The target is a type II toxin-antitoxin system RelE/ParE family toxin from Thermoplasmata.

Target sequence: MSYRVMLSEEAVAYLRKIDKAMAARIYSWIAKNLEGCTNPRRIGKALKGNHSGEWRYRVGDHRLLARIEDEVITIYNFEIGHRSNVYD

Starting nanobody, numbered sequentially along the chain: QVKLQESGGGLVQPGGSLRLSCASSVPFYIISVLGWYRQAPGKQRELVAGITYDGSTNYADSVKGRFTISRDDAKNTVFLQMNSLTTEDTAVYYCNARVYFIQGSENYWGQGTQVTVSS

Folding the sequences together gives this model.
Amino acid sequence: MSYRVMLSEEAVAYLRKIDKAMAARIYSWIAKNLEGCTNPRRIGKALKGNHSGEWRYRVGDHRLLARIEDEVITIYNFEIGHRSNVYD
Amino acid sequence: QVKLQESGGGLVQPGGSLRLSCASSVPFYIISVLGWYRQAPGKQRELVAGITYDGSTNYADSVKGRFTISRDDAKNTVFLQMNSLTTEDTAVYYCNARVYFIQGSENYWGQGTQVTVSS
């Protein structure tokens, strides 16, 4: 069975506010990697180290917060994952 | 497939109260925005109240302070508490679920429930 991606109102609002090229990149990444996929947990990582249905993905500096259940991937929010401003 | 079923409409005197309910066939975590709309005879359907994924609410100016949207996630049910009703609130009230898919948005509507406010 394949998964379908849904976006919360908050996630849509986020994508409308960021740089257009970055939003397009995030949209394309979701379409390529998540929409219609059979294993949404093949990539990304579980939030808080468990499998309660909450998951995260990364596109550039953006973290996509997701809930995976009932063959739906709900991107319910985003956050900025900044690297240290000191050399790694 | 999202299916919505309203209940709780009826006839009420001005100043009265009603509580509308809308049962959803799916959990609310897969719905982007839940809302109540209404349509009076000869008028366009208008938003009354909405509630988002994180629980943020919004209301039409005409109902602020009198109407409250809420939800019970465990029962997949959204409510509209309507107080201090006037004849201007007479309409068919519709439950709506909006889902933002990657390729566009979809709206799912209930069948509507009639609210009539008259002496």

All structures here are computed, and so is every verdict on whether an edit strengthens, weakens or maintains binding.

Problem. The binder's Ile102, in CDR3, packs against target Tyr27, Ile30 and Glu35. What does I102V do?

Solution. Predicted affinity falls sharply, and no reliable pose emerges. Valine is one carbon shorter and may not reach far enough into this largely nonpolar patch. The starting sequence remains the working design.

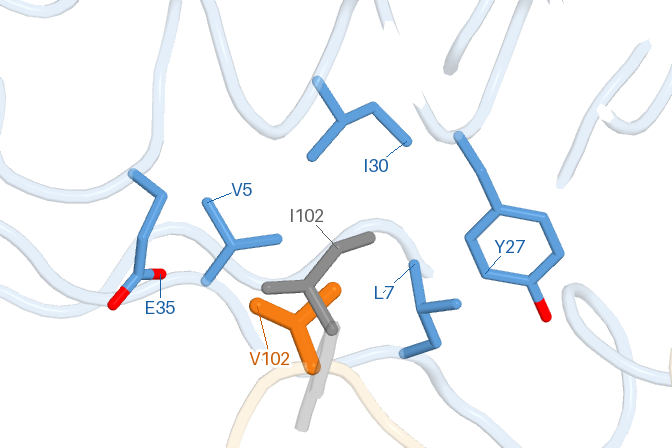
I102V beside target Tyr27, Ile30 and Glu35, with the old side chain gray, the new one orange and target residues blue. Dashes in these pictures mark polar contacts in a single prediction; the discussion ignores those that don't recur across predictions.

Problem. Val33 in CDR1 rests on target Glu9. How does V33L fare?

Solution. It is predicted to be neutral and is not kept. Leucine rests on the same glutamate, suggesting that extra bulk adds little here.

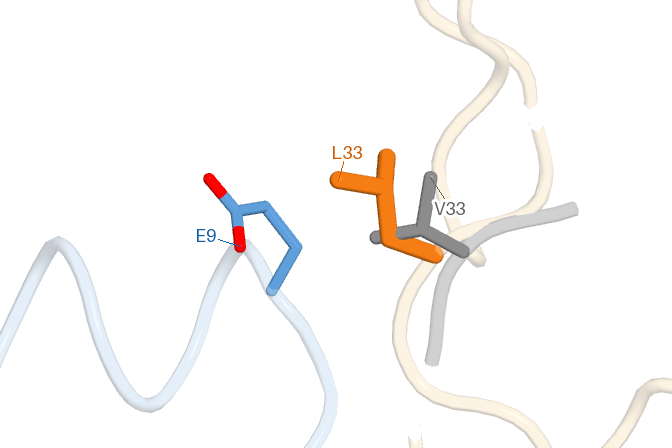
V33L next to target Glu9.

Problem. What if I102F sets an aromatic ring where the binder's Ile102 meets target Tyr27, Ile30 and Glu35?

Solution. The variant is predicted to bind far worse, with no dependable pose. Since valine also fails, shape probably matters beyond hydrophobicity alone.

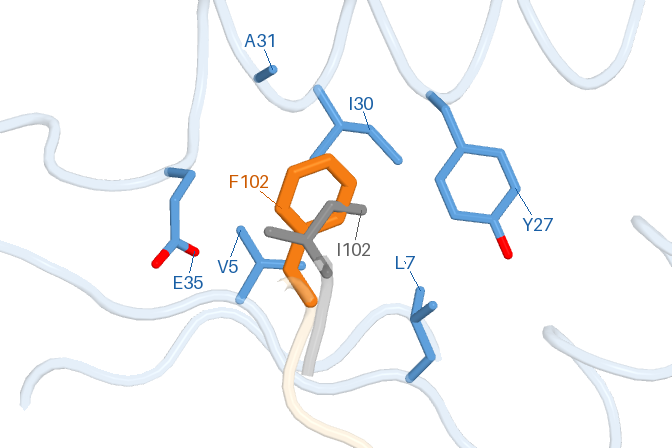
I102F with target Tyr27, Ile30 and Glu35.

Problem. Pro27 in CDR1 only grazes target Asp70. Tyr100 in CDR3 pairs backbones with target Leu7, packs on Leu7, Glu9 and Val12, and hydrogen-bonds to Glu9. What follows from P27R with Y100H?

Solution. Predicted affinity rises, and this becomes the working design. Arg27 forms salt bridges with target Glu69 and Asp70, despite the like charge of nearby Arg67. His100 retains the backbone pairing and the Glu9 hydrogen bond. The new charge pairing is a plausible cause, but neither edit is tested alone.

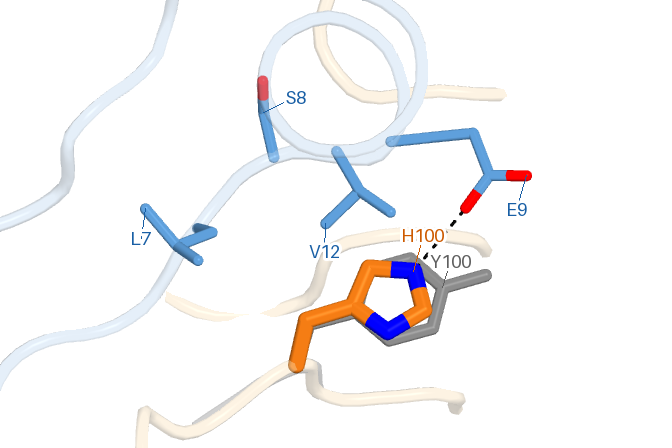
Y100H among target Leu7, Ser8, Glu9 and Val12.

Problem. The binder's Ile30 packs on target Val72, its CDR2 Tyr53 on Ser8, Thr74 and Tyr76, and its Ile102 now on Val5, Tyr27 and Ile30. How do I30M, Y53V and I102W fare together?

Solution. They are predicted to be severely damaging, leaving no trustworthy pose. Given the earlier results at 102, tryptophan is a suspect, though the other edits may contribute.

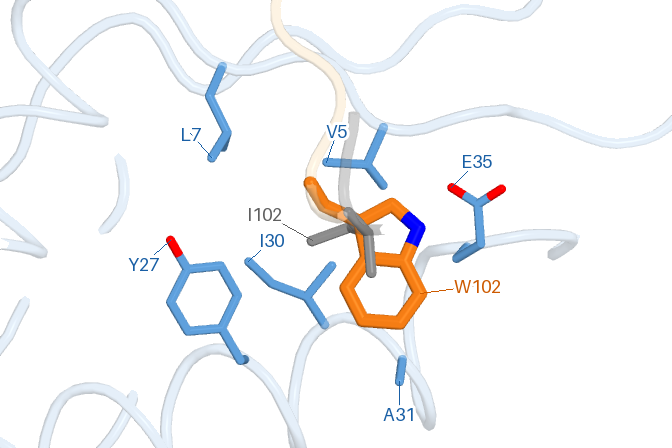
I102W near target Val5, Tyr27 and Ile30.

Problem. Ser32 in CDR1 hydrogen-bonds to the backbone of target Leu7 and touches Ser8. Thr52 in CDR2 packs on target Glu9 and hydrogen-bonds to Glu10, while Tyr53 covers Ser8, Thr74 and Tyr76. What comes of S32T, T52A and Y53F?

Solution. The modelled interface deteriorates greatly. The binder shifts, Thr32 and Phe53 land on target Glu9, and Ala52 has no steady partner. Removing two hydroxyls and enlarging the serine may each disturb a close polar fit.

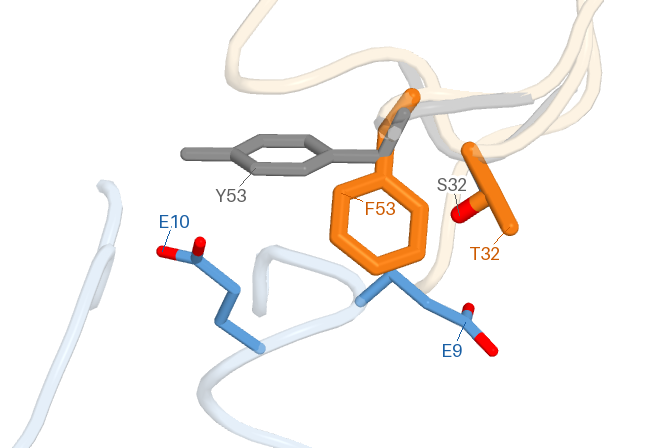
Y53F and S32T near target Glu9 and Glu10, with the old binder laid onto the new pose.

Problem. Asp54 in CDR2 hydrogen-bonds through its backbone to target Glu10, despite their like charges. Phe101 in CDR3 lies on target Arg4, and Ile102 on Val5, Tyr27 and Ile30. What do D54E, F101W and I102Y do?

Solution. Predicted affinity falls. Glu54 adds a hydrogen bond to target Ser8, Trp101 reaches Met6 and Val72, and Tyr102 reaches Ala31 and Glu35 and bonds to the backbones of Val5 and Tyr27. A ring at 102 can therefore be accommodated. Binder Thr52 loses its bond to Glu10, but otherwise the contacts do little to explain the decline.

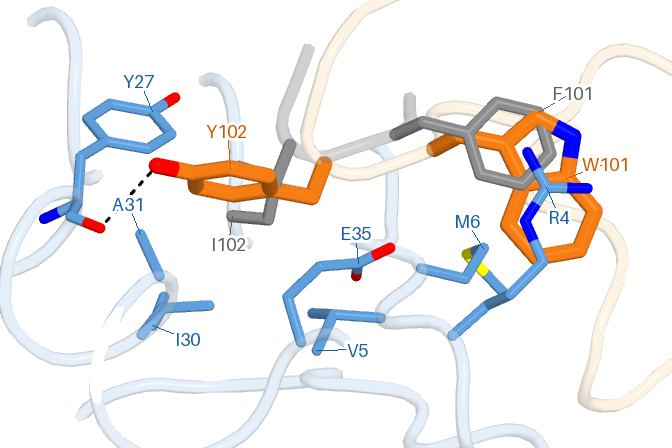
I102Y and F101W with target Arg4, Val5, Met6, Tyr27 and Ile30.

Problem. With binder Asp54 against target Glu10 and Phe101 against target Arg4, what is the effect of D54F plus F101D?

Solution. The pair is predicted to be deleterious. Phe54 packs on target Glu10, Tyr76 and Asn77 but loses the backbone hydrogen bond, while Asp101 forms a salt bridge with Arg4. The bridge may not repay the loss of that bond and of the ring at 101.

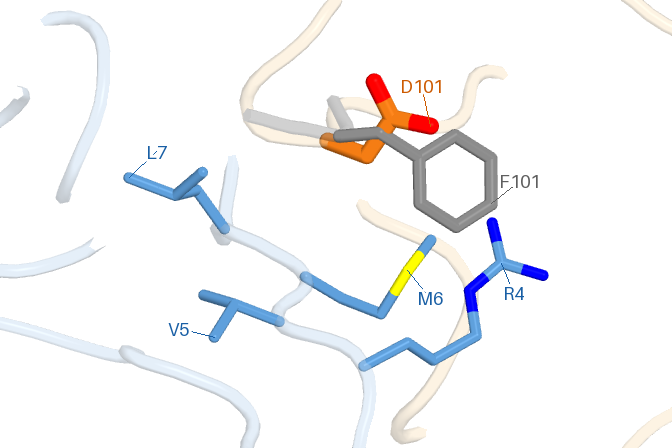
F101D beside target Arg4 and Met6.

Problem. Tyr29 in CDR1 packs and hydrogen-bonds around target Arg67, Glu69 and Asp70, and its backbone bonds to Thr74. Binder Ser32 bonds to target Leu7, and Asp54 to Glu10. How do Y29R, S32K and D54Q perform?

Solution. The variant is predicted to bind much worse. In a displaced pose, Arg29 meets target Glu9 and Tyr76, Lys32 lies on Glu9, and Gln54 scarcely touches it. Long cationic side chains may fit poorly at 29 and 32, even with acids nearby.

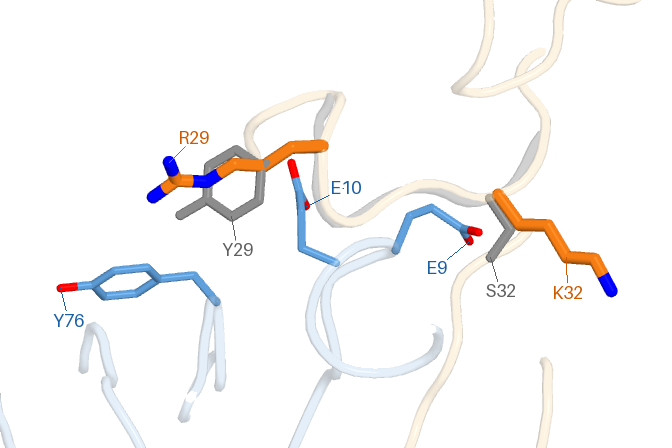
Y29R and S32K near target Glu9, Glu10 and Tyr76, with the old binder superposed on the new pose.

Problem. Binder Ile30 touches target Val72, Ser32 bonds to target Leu7, and Asp54 to target Glu10. What about I30V, S32Y and D54E?

Solution. Predicted affinity drops steeply. Val30 moves to target Met6, Tyr32 packs on Glu9 without the serine's bond, and Glu54 retains only the repulsion from Glu10. Crowding at 32 is a likely contributor, though not isolated.

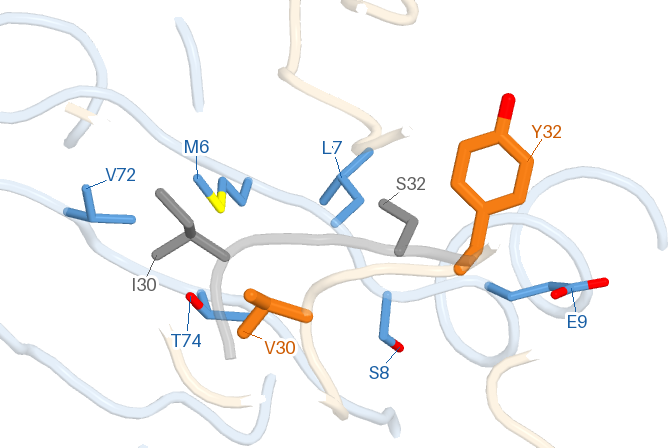
S32Y and I30V with target Met6, Leu7, Glu9 and Val72.

Problem. In CDR1, Ile30 lies on target Val72, Ile31 brushes Met6, and Ser32 sits against Leu7 and Ser8. What do I30Q, I31V and S32E bring?

Solution. They are predicted to be strongly deleterious, and no credible pose is found. A glutamate at 32 could both crowd the site and repel target Glu9, but the edits cannot be separated.

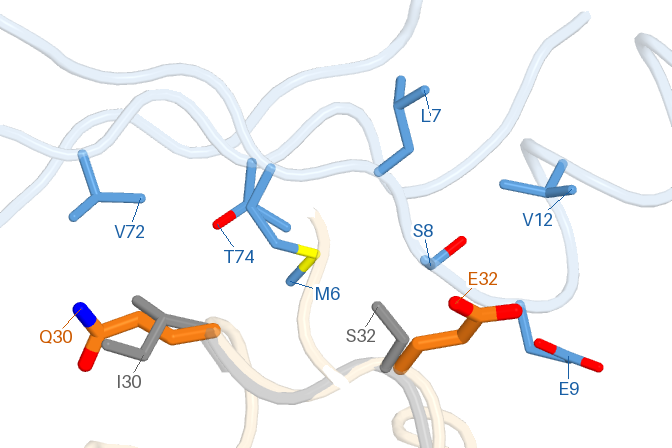
I30Q and S32E near target Leu7, Ser8, Glu9 and Val72, with the variant laid onto the earlier pose.

Problem. Binder Ile30 packs on target Val72, Val33 and Thr52 pack on target Glu9, and Thr52 also bonds to Glu10. How do I30H, V33A and T52S fare?

Solution. The modelled interface improves, and the working design takes all three. His30 keeps the Val72 contact and adds a hydrogen bond to target Asp70. Ala33 still touches Glu9, Ser52 still bonds to Glu10, and binder Ser32 gains a backbone bond with Glu9. Smaller side chains may let the target helix settle closer, though no edit can be credited individually.

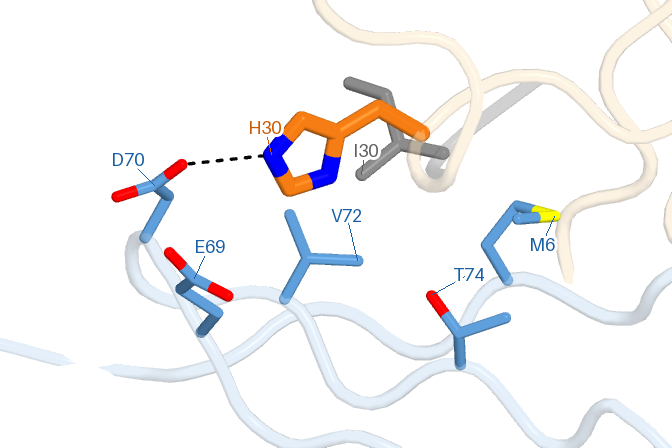
I30H beside target Asp70 and Val72.

Problem. Binder Asp54 still faces the like charge of target Glu10. What does D54N do?

Solution. It is predicted to be tolerated, without gain, and is not adopted. Asn54 removes the repulsion and adds a hydrogen bond to Glu10, so that repulsion is probably a minor cost.

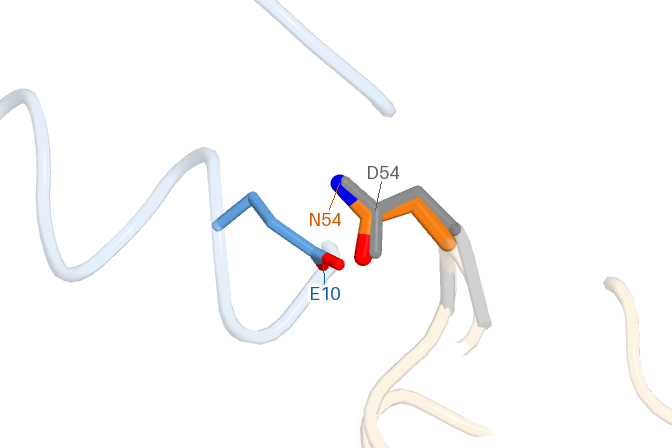
D54N next to target Glu10.

Problem. Binder Tyr29 contacts target Arg67, Glu69 and Thr74, and Tyr53 contacts Ser8, Glu10, Thr74 and Tyr76. Gln103 in CDR3 skims target Arg4 and Glu35. What results from Y29I, Y53L and Q103E?

Solution. Predicted affinity falls a long way. The pose moves, Ile29 has no steady contact, and Leu53 lies on target Glu9. Glu103 pairs with Arg4 but approaches the acidic Glu35. Lost anchoring at 29 or 53 may be responsible.

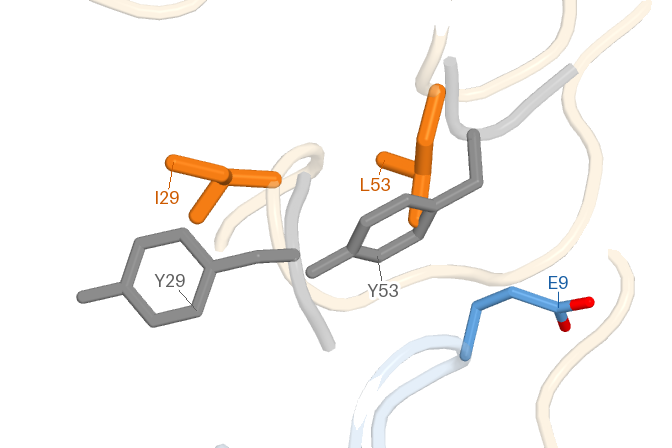
Y53L and Y29I near target Glu9, with the old binder laid onto the new pose.

Problem. Binder Tyr29 packs on target Arg67 and Glu69, and bonds to Glu69 and, through its backbone, Thr74. What does Y29L do alone?

Solution. It is predicted to be beneficial and joins the working design. Leu29 keeps the Glu69 packing and the Thr74 bond, while binder Tyr53 gains a hydrogen bond to Arg67. Removing the ring may free that arginine for its new partner.

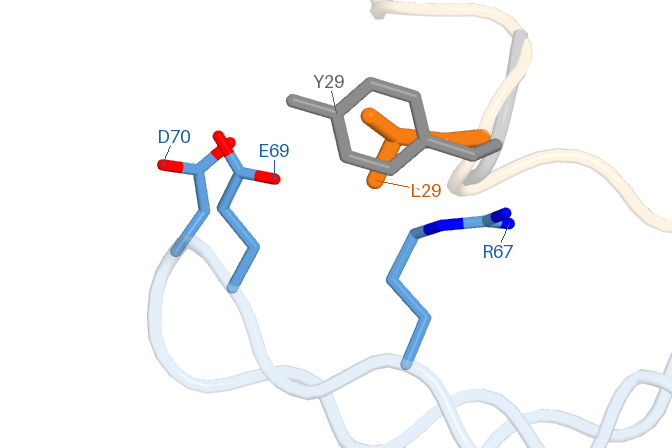
Y29L with target Arg67, Glu69 and Asp70.

Problem. Binder Leu29 now packs on target Glu69 and bonds to Thr74. How does its isomer fare in L29I?

Solution. The edit is predicted to be highly damaging. The binder shifts, Ile29 finds no steady partner, and binder Arg27 and His30 lose their bonds to target Asp70. Isoleucine branches next to the backbone, unlike leucine or tyrosine, which may distort the loop.

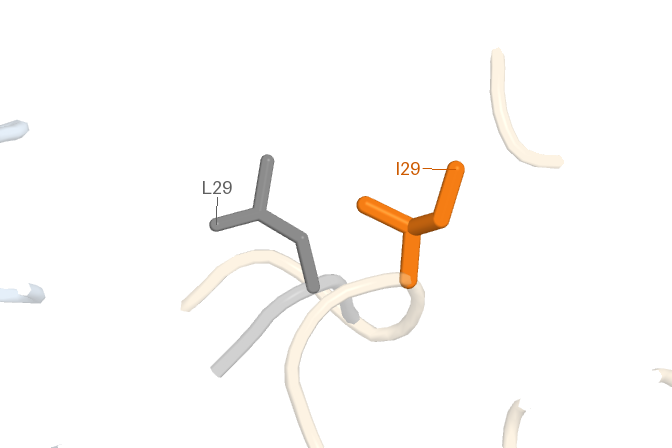
L29I, with the old binder laid onto the new pose and no target residue near enough to draw.

Problem. Leu34 in CDR1 has no steady target contact. In CDR3, Arg98 forms a salt bridge with target Glu9 and Phe101 lies on Arg4. What do L34M, R98K and F101K do?

Solution. The modelled interface deteriorates. Met34 stays out of contact, Lys98 hardly reaches Glu9, and Lys101 puts a positive charge near Arg4. Both lysines are plausible causes.

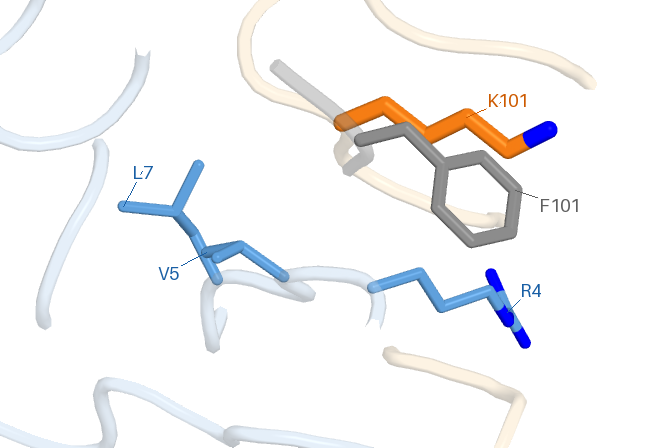
F101K near target Arg4, Val5 and Leu7.

Problem. Binder Arg27 bridges target Glu69 and Asp70, Ile31 grazes Met6, and Ser32 bonds to Leu7 and Glu9. What follows from R27V, I31V and S32I?

Solution. The variant is predicted to bind far worse. In an altered pose, Val27 only brushes target Glu69, Val31 lies on Thr74, and Ile32 just reaches Met6. Losing both the salt bridges and the serine's hydrogen bonds probably unseats CDR1.

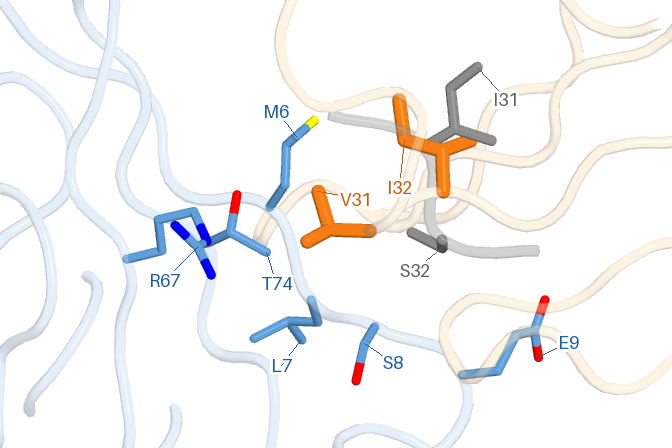
S32I and I31V among target Met6, Leu7, Glu9 and Thr74, with the old binder superposed on the new pose.

Problem. Binder Phe101 packs on target Arg4. What does F101K do by itself?

Solution. Predicted affinity falls, so this edit is costly even without L34M and R98K. Lys101 leaves Arg4 and only skims target Val5 and Leu7. Since variants with tryptophan or aspartate also decline, the fit of the phenyl ring may matter more than charge.

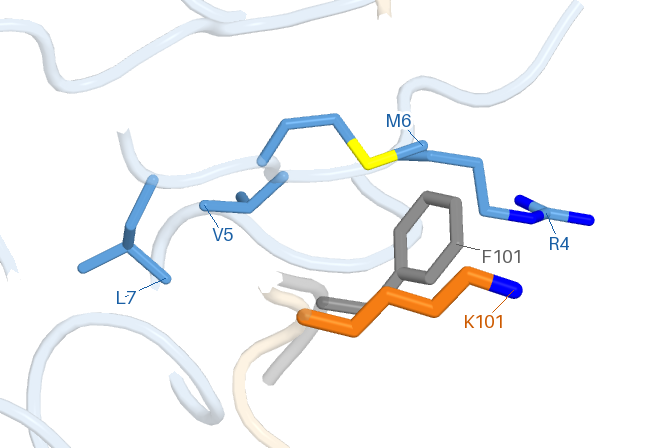
F101K with target Arg4, Val5, Met6 and Leu7.

The best design carries P27R, Y29L, I30H, V33A, T52S and Y100H. It has a confidently modelled interface and is predicted to bind far better than the start.

Final sequence: QVKLQESGGGLVQPGGSLRLSCASSVRFLHISALGWYRQAPGKQRELVAGISYDGSTNYADSVKGRFTISRDDAKNTVFLQMNSLTTEDTAVYYCNARVHFIQGSENYWGQGTQVTVSS

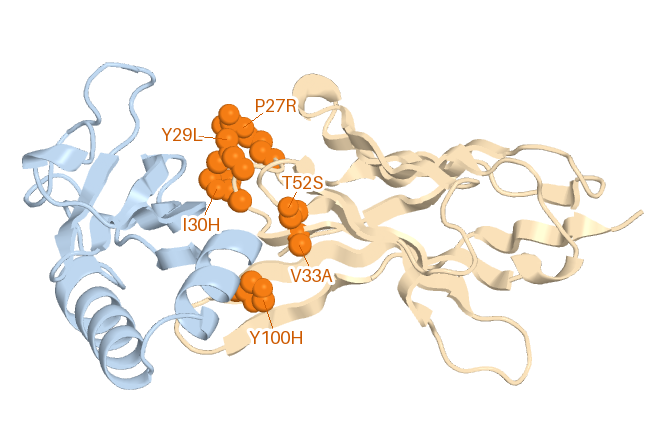
The final complex, with the target pale blue, the binder pale orange and side chains that differ from the start as orange spheres.

The predictions favor a binder whose CDR3 follows the target's first strand, with His100 pairing backbones with Leu7, Phe101 lying on Arg4, and Ile102 fitting against Val5, Tyr27 and Ile30. At the target's acidic Glu69 and Asp70, they favor arginine at binder position 27, leucine at 29 and a hydrogen-bonding histidine at 30. Around target Ser8, Glu9 and Glu10, they favor small residues (Ser32, Ala33 and Ser52), Arg98 for a salt bridge, and Tyr53 reaching across to Arg67 and Tyr76. Binder position 54 accepts aspartate or asparagine.

The clearest things to avoid, each predicted to be harmful as a single edit, are isoleucine at 29, lysine at 101, and valine or phenylalanine at 102. Replacing Ser32 or Tyr53 also looks risky, although that evidence comes only from combined edits.